The starting design was a 74-residue minibinder against a short chain dehydrogenase-like proteobacteria domain-containing protein from Tsuneonella. All structures and binding outcomes here were computed, not measured.

Target sequence: MAQAVLRIGPLPGDALDAAQVFYADWAPKARLLLQSEALSLALVINSGEFQGEGWIHSAVQELARAFSVKRVNALIGGDDAAIAATLAYLERAPGVTGQCFQVDSLSVDERAG

Starting design: MSKKEIIKEVEKAVKKVKESMKELKEYAKKAGISKENVKQILEDSLQNMLYNLKVEVYVDVDKEEVKYEVEEEQ

Backbone model:
Amino acid sequence: MAQAVLRIGPLPGDALDAAQVFYADWAPKARLLLQSEALSLALVINSGEFQGEGWIHSAVQELARAFSVKRVNALIGGDDAAIAATLAYLERAPGVTGQCFQVDSLSVDERAG
Amino acid sequence: MSKKEIIKEVEKAVKKVKESMKELKEYAKKAGISKENVKQILEDSLQNMLYNLKVEVYVDVDKEEVKYEVEEEQ
């Protein structure tokens, strides 16, 4: 399997609580996937109500550095089409790791000011 | 780790970034990611792949070039 996708379930709105839940419940699953046959991991975090971007970036960087032969990135927000496009890109992007993408609808902003 | 071995590891990472650059630029246009952010994504990715090494990296998105400098030990 080339790229594993881990969809992160609902997280608490408070940033510290969200980080605690992620490290307790989701990080172990991420590490198991990174120890498997997958060549990369994409975390899909679709939580529009919390403001924890800082801890997410740090967690993704630490995973990417700990499994540096593999790639680890995250997607935050977005509709289904934007998420699918980003996952497809990341699957083919050997030089992108440790990054968090704020994923917006791809139907927006062609030339809007 | 010798300087020669460091350069070999850096060249592996540079190759991966160069292989990714065209599609990242296409994705960035659809996702509304600025060219400056594309540069930062690629440079940060290199730093994550090479974080144990003392290497400075530079990405030119327009020319699709990557340059680097390995710091020598005194």

The binder's first helix ran along the target's 93–98 loop and the helix carrying T86, Y89 and R92. Binder K16 and S20 hydrogen-bonded to the backbone of target G95, while Y27 lay against target T86, Y89 and F101. From the second helix, S45 and N48 bonded to the same loop, with N48 also reaching target R65.

## Mutant 1: K16M/L24F/A31L

Binder K16 lay against target P94, L24 met Y89, and A31 grazed L106. The combination was expected to hurt binding. F24 added contact with target V96, but hydrogen bonds from binder residues 16, 20 and 45 to target G95 disappeared. The added bulk may have unseated the binder from the loop.

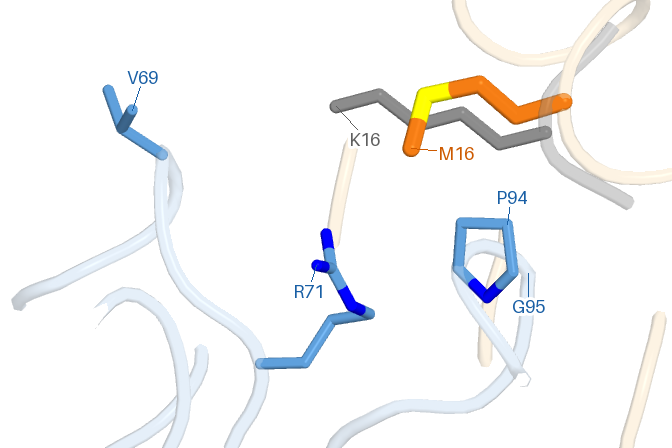
K16M near target P94 and G95, with the old side chain gray, the new one orange and target residues blue. Throughout, dashed lines are the polar contacts of just the one model drawn; some don't hold up in repeat predictions, and the text doesn't count them.

## Mutant 2: K16Y/E23R/N48S

Binder K16 met target P94 and G95, E23 formed a salt bridge with R92, and N48 bonded to R65 and T97. By the model, this mutant was less likely to bind. It had no reliable pose, so charge repulsion at position 23 and shorter reach at 48 were only possible explanations.

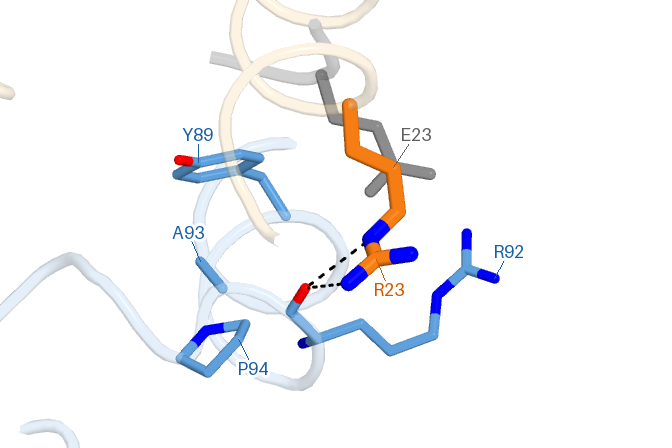
E23R with target Y89, R92, A93 and P94.

## Mutant 3: E23P

Besides pairing with target R92, binder E23 rested against Y89. Proline left predicted binding about the same. P23 only brushed target Y89, suggesting that this salt bridge was dispensable.

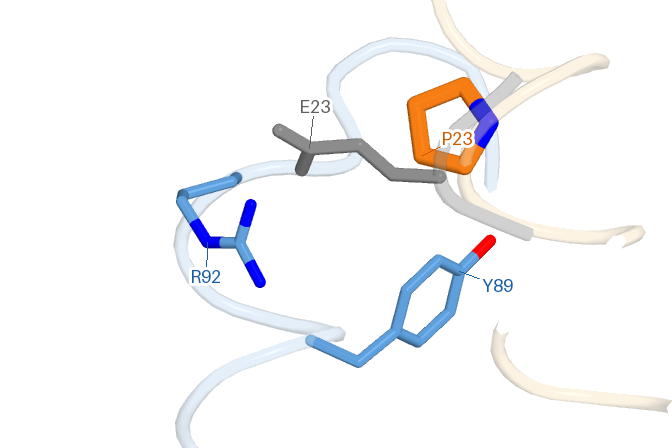
E23P beside target Y89 and R92.

## Mutant 4: E9I/E23P/K30L

Binder E9 had no lasting target contact, E23 met Y89 and R92, and K30 grazed L106. The mutant was far more likely to bind, by the model, and became the working design. L30 lay against target Y89 and made a backbone hydrogen bond with S107, while P23 touched R92. Binder E26 took up the R92 salt bridge, and E19 reached target P94. Leucine's nonpolar surface plausibly suited the aromatic ring, though K30L was never tested alone.

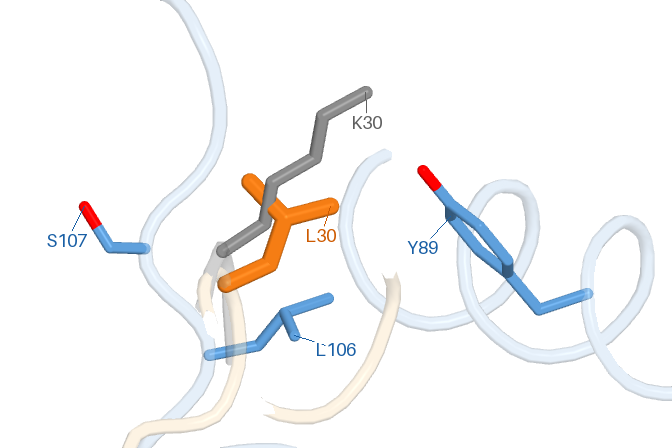
K30L with target Y89, L106 and S107.

## Mutant 5: Y27E

Binder Y27 hydrogen-bonded to target T86 and nestled among Y89, F101 and L106. Glutamate was expected to hurt greatly. E27 merely skimmed target Y89, and binder L30 lost its hold on Y89 and S107. A smaller, charged side chain probably suited this largely nonpolar patch poorly.

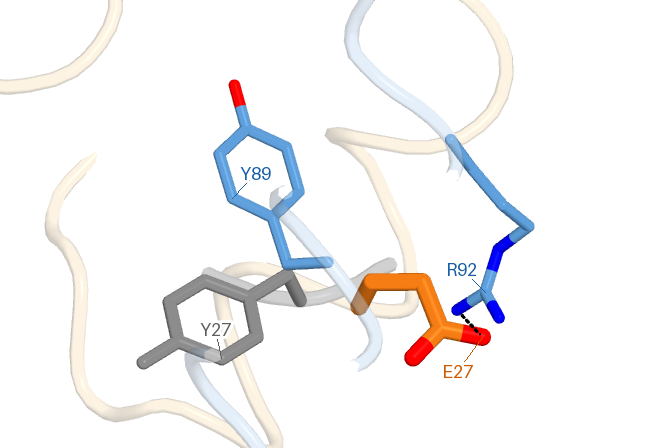
Y27E near target Y89 and R92, with the old binder laid onto the new pose.

## Mutant 6: K16M/S20I/D44Y

Binder K16 and S20 both bonded to target G95, and D44 grazed Q99. The model made this mutant much less likely to bind and gave no dependable pose. Isoleucine lacks serine's hydroxyl and may have crowded the loop, but its effect was not isolated.

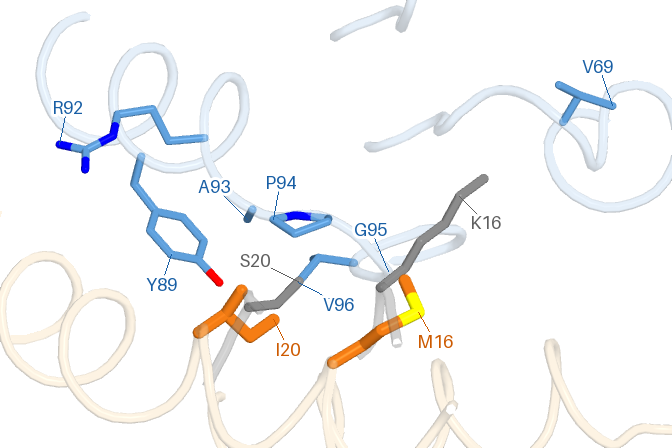
S20I and K16M beside target A93, P94, G95 and V96.

## Mutant 7: Q40N

Binder Q40, in the second helix, had no consistent target contact. Shortening it was expected to make little difference. N40 also stayed clear of the target, and new hydrogen bonds from binder A31 to target S105 and binder D44 to target Q61 brought no evident gain.

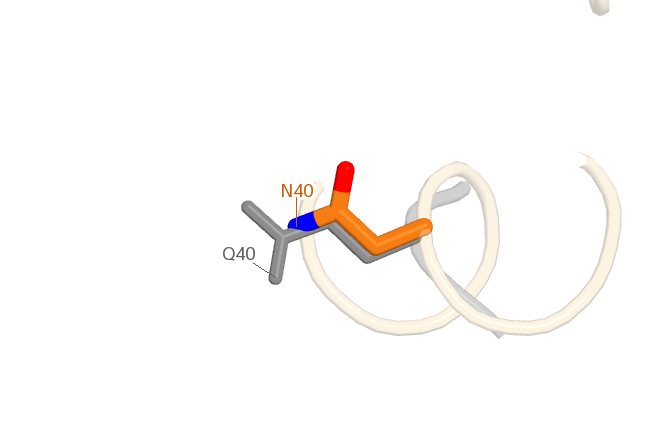
Q40N, with no target residue close enough to draw.

## Mutant 8: K16F/E26T/Y27Q

Binder K16 met target P94 and G95, E26 touched Y89 and R92, and Y27 filled the patch around F101. Together the replacements were expected to hurt badly. No trustworthy pose emerged, though removing the ring at 27 was a plausible contributor, given Y27E.

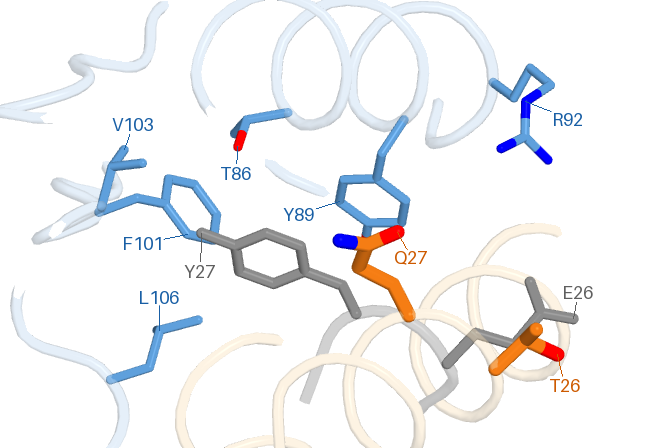
Y27Q and E26T with target T86, Y89, R92, F101 and L106.

## Mutant 9: V17S

Binder V17 made only glancing contact with target G95. With serine, the design was about as likely to bind, by the model. S17 made the same light contact, so the interface apparently depended little on valine here.

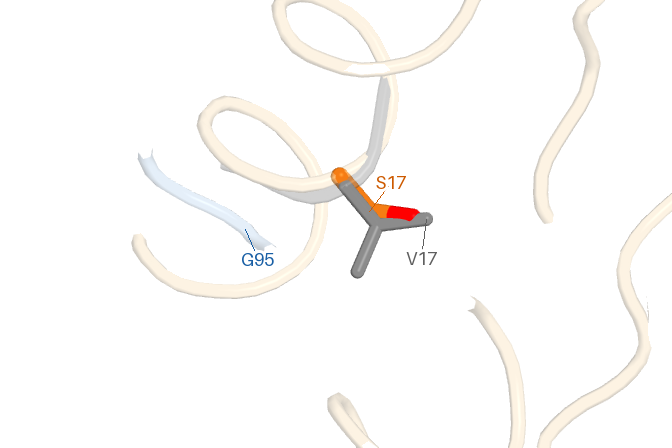
V17S beside target G95.

## Mutant 10: S20I/P23F/D44L

Binder S20 touched target A93 and bonded to G95, P23 rested against R92, and D44 brushed Q99. Predicted binding fell sharply, with no credible pose. This echoed the earlier S20I combination, although both also replaced D44, leaving the cause unresolved.

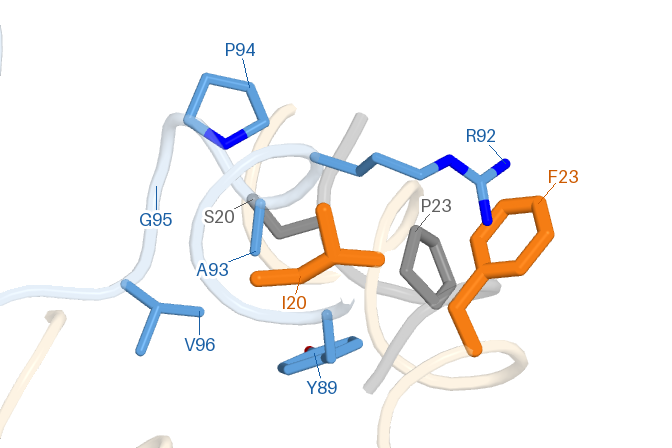
S20I and P23F near target Y89, R92, A93 and G95.

## Mutant 11: E26K/L30I/A31K

Binder E26 met target Y89 and R92, L30 met Y89 and S107, and A31 grazed S105 and L106. By the model, the mutant was far less likely to bind. Neither K26 nor I30 kept a stable contact, K31 only skimmed the target, and binder Y27 lost target L106. The first helix seemed to have loosened, with no single replacement clearly responsible.

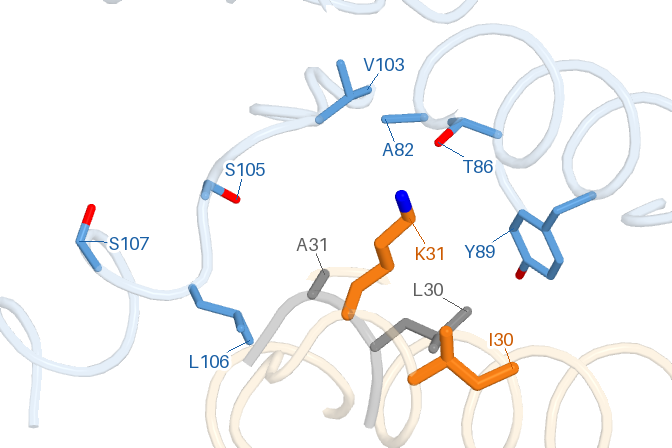
L30I and A31K with target T86, Y89, L106 and S107.

## Mutant 12: Y27M

Binder Y27 combined a hydrogen bond to target T86 with broad ring contacts. Methionine was expected to hurt severely. M27 still touched target T86, Y89 and F101 but lost the hydrogen bond and L106, and binder L30 no longer bonded to target S107. Nonpolar character alone seemed insufficient without tyrosine's shape or hydroxyl.

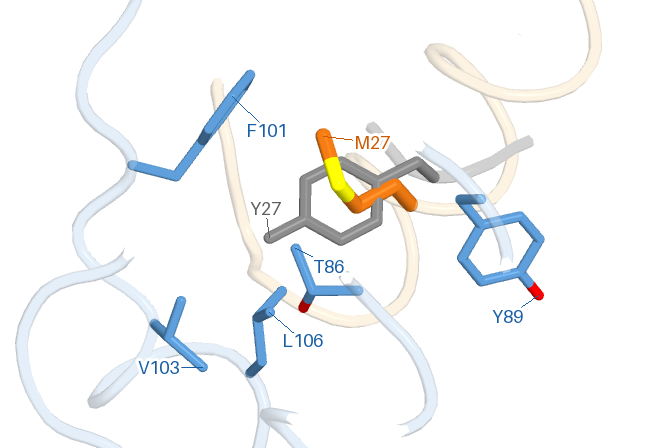
Y27M among target T86, Y89, F101 and L106.

## Mutant 13: E26W

Binder E26 lay against target Y89 and paired with R92. Tryptophan made binding much less likely, by the model. W26 met target E110 and R111 instead, while binder E19, S20 and P23 lost contact with target P94, A93 and R92, respectively. The large ring may have shifted the helix.

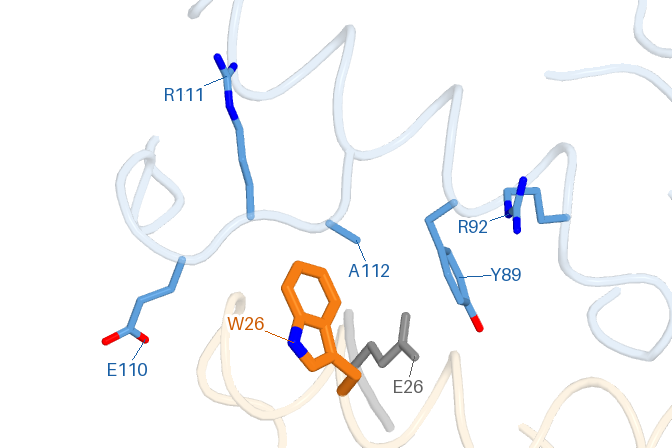
E26W with target Y89, R92, E110 and R111.

## Mutant 14: E26K

This replacement reversed the charge of binder E26, the partner of target R92. It was expected to hurt heavily. K26 found no regular partner, and binder residues 19, 20 and 23 lost the same contacts as with tryptophan. Repulsion from target R92 was a likely reason, and this replacement could have accounted for mutant 11's decline.

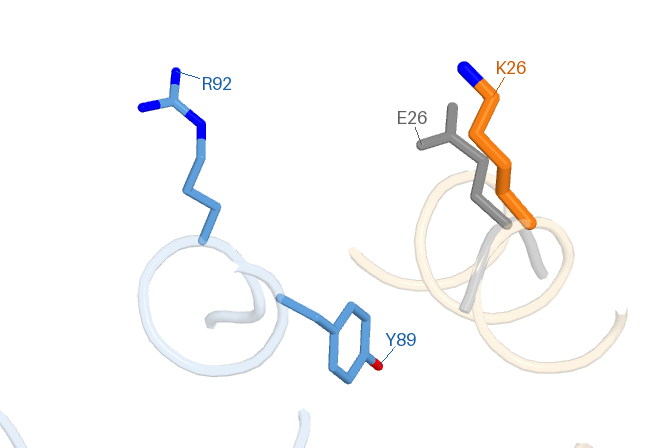
E26K beside target Y89 and R92.

## Mutant 15: L24S

Binder L24 only brushed target V96 in the working design. Serine was expected to help, and the replacement was carried forward. S24 touched and hydrogen-bonded to target Y89, which now met binder P23 instead of E26 and L30. A small polar side chain probably gave that tyrosine both room and a bonding partner.

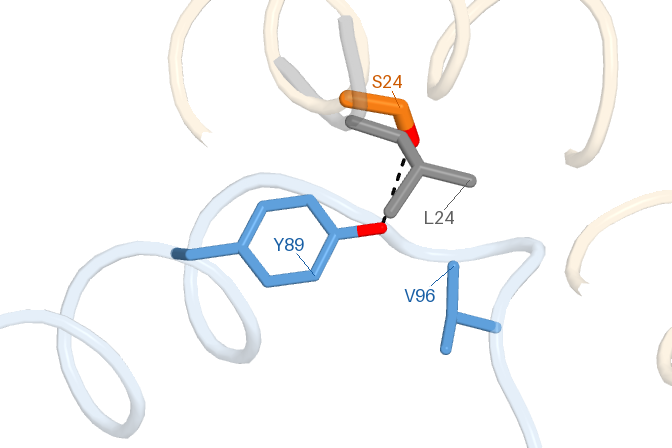
L24S with target Y89 and V96.

## Mutant 16: L42V

Binder L42, in the second helix, lightly touched target V96. The valine mutant was less likely to bind, by the model. V42 lost that contact, although binder D44 gained a hydrogen bond to target Q99. Such small changes did not readily explain the decline.

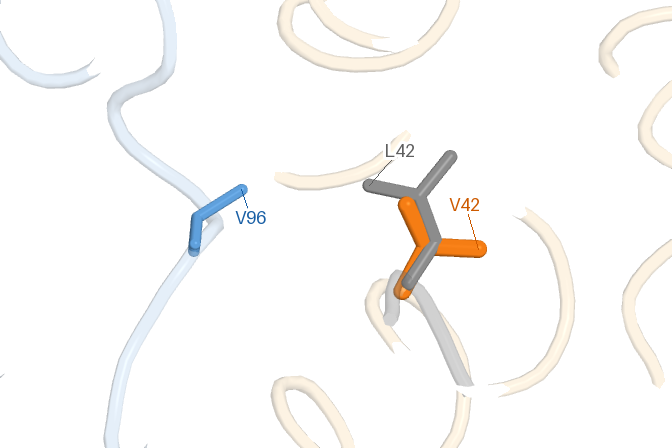
L42V near target V96.

## Mutant 17: I33L/Q47R/V70I

Binder I33 sat in a loop, Q47 in the second helix and V70 in a strand, none in lasting contact with the target. The combination was expected to help and became the working design. The new residues also stayed off the target, and binder L30 lost a contact with target V108, leaving the gain unexplained by contacts.

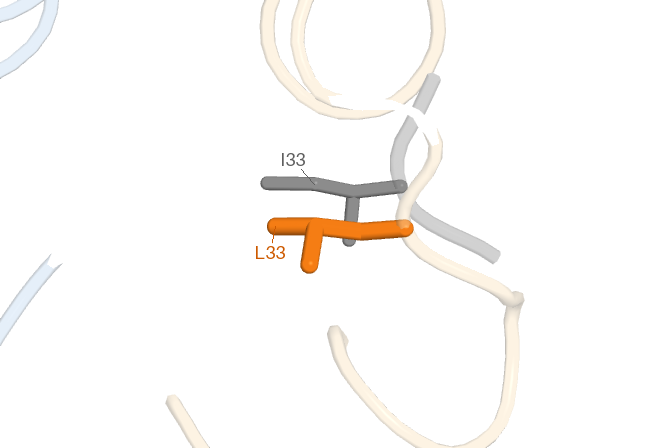
I33L, with no target residue near enough to show.

## Mutant 18: E26L

Binder E26 now met the target only through its salt bridge with R92. Leucine was expected neither to help nor to hurt appreciably, and was not kept. L26 made no persistent contact, so the bridge appeared dispensable in this design. The earlier declines at 26 may have owed more to added bulk or positive charge.

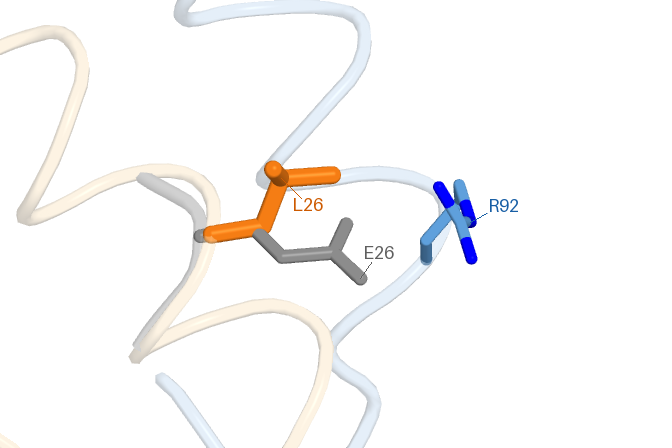
E26L beside target R92.

## The final design and the target's preferences

The best design was mutant 17, carrying E9I/E23P/L24S/K30L/I33L/Q47R/V70I. By the model, it was far more likely to bind than the starting design, and its interface was confidently predicted.

Final design: MSKKEIIKIVEKAVKKVKESMKPSKEYAKLAGLSKENVKQILEDSLRNMLYNLKVEVYVDVDKEEVKYEIEEEQ

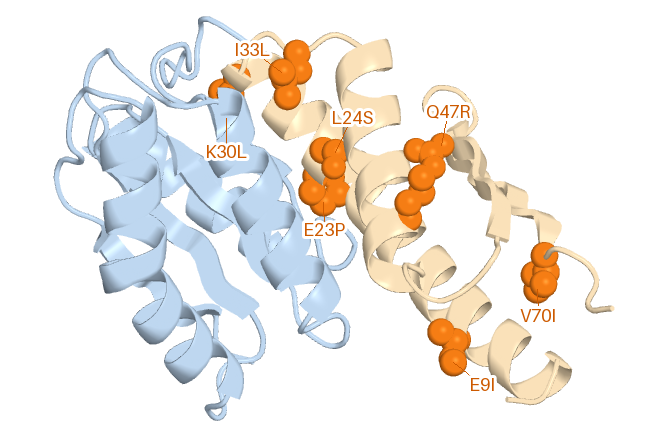
The final complex, with the target pale blue, the binder pale orange and side chains that differ from the start as orange spheres.

The predictions most clearly favored tyrosine at binder position 27, bonding to target T86 and fitting against Y89, F101 and L106. They also favored serine at 24 as a partner for target Y89. Leucine at 30, bonded through its backbone to target S107, was favored as part of a combination.

Along the target loop, the best design retained hydrogen bonds from binder K16 and S20 to G95, and from S45 and N48 to T97. Binder N48 and Y51 met target R65, while I41 covered target V96 and Q99. This arrangement suggested keeping small polar side chains at 20, 45 and 48, although none was tested singly.

Binder positions 17 and 40 tolerated the replacements tried, and 26 accepted glutamate or leucine. The predictions argued against glutamate or methionine at 27, lysine or tryptophan at 26, and valine at 42, and, less certainly, against combinations that put bulk at 20 beside the target's loop.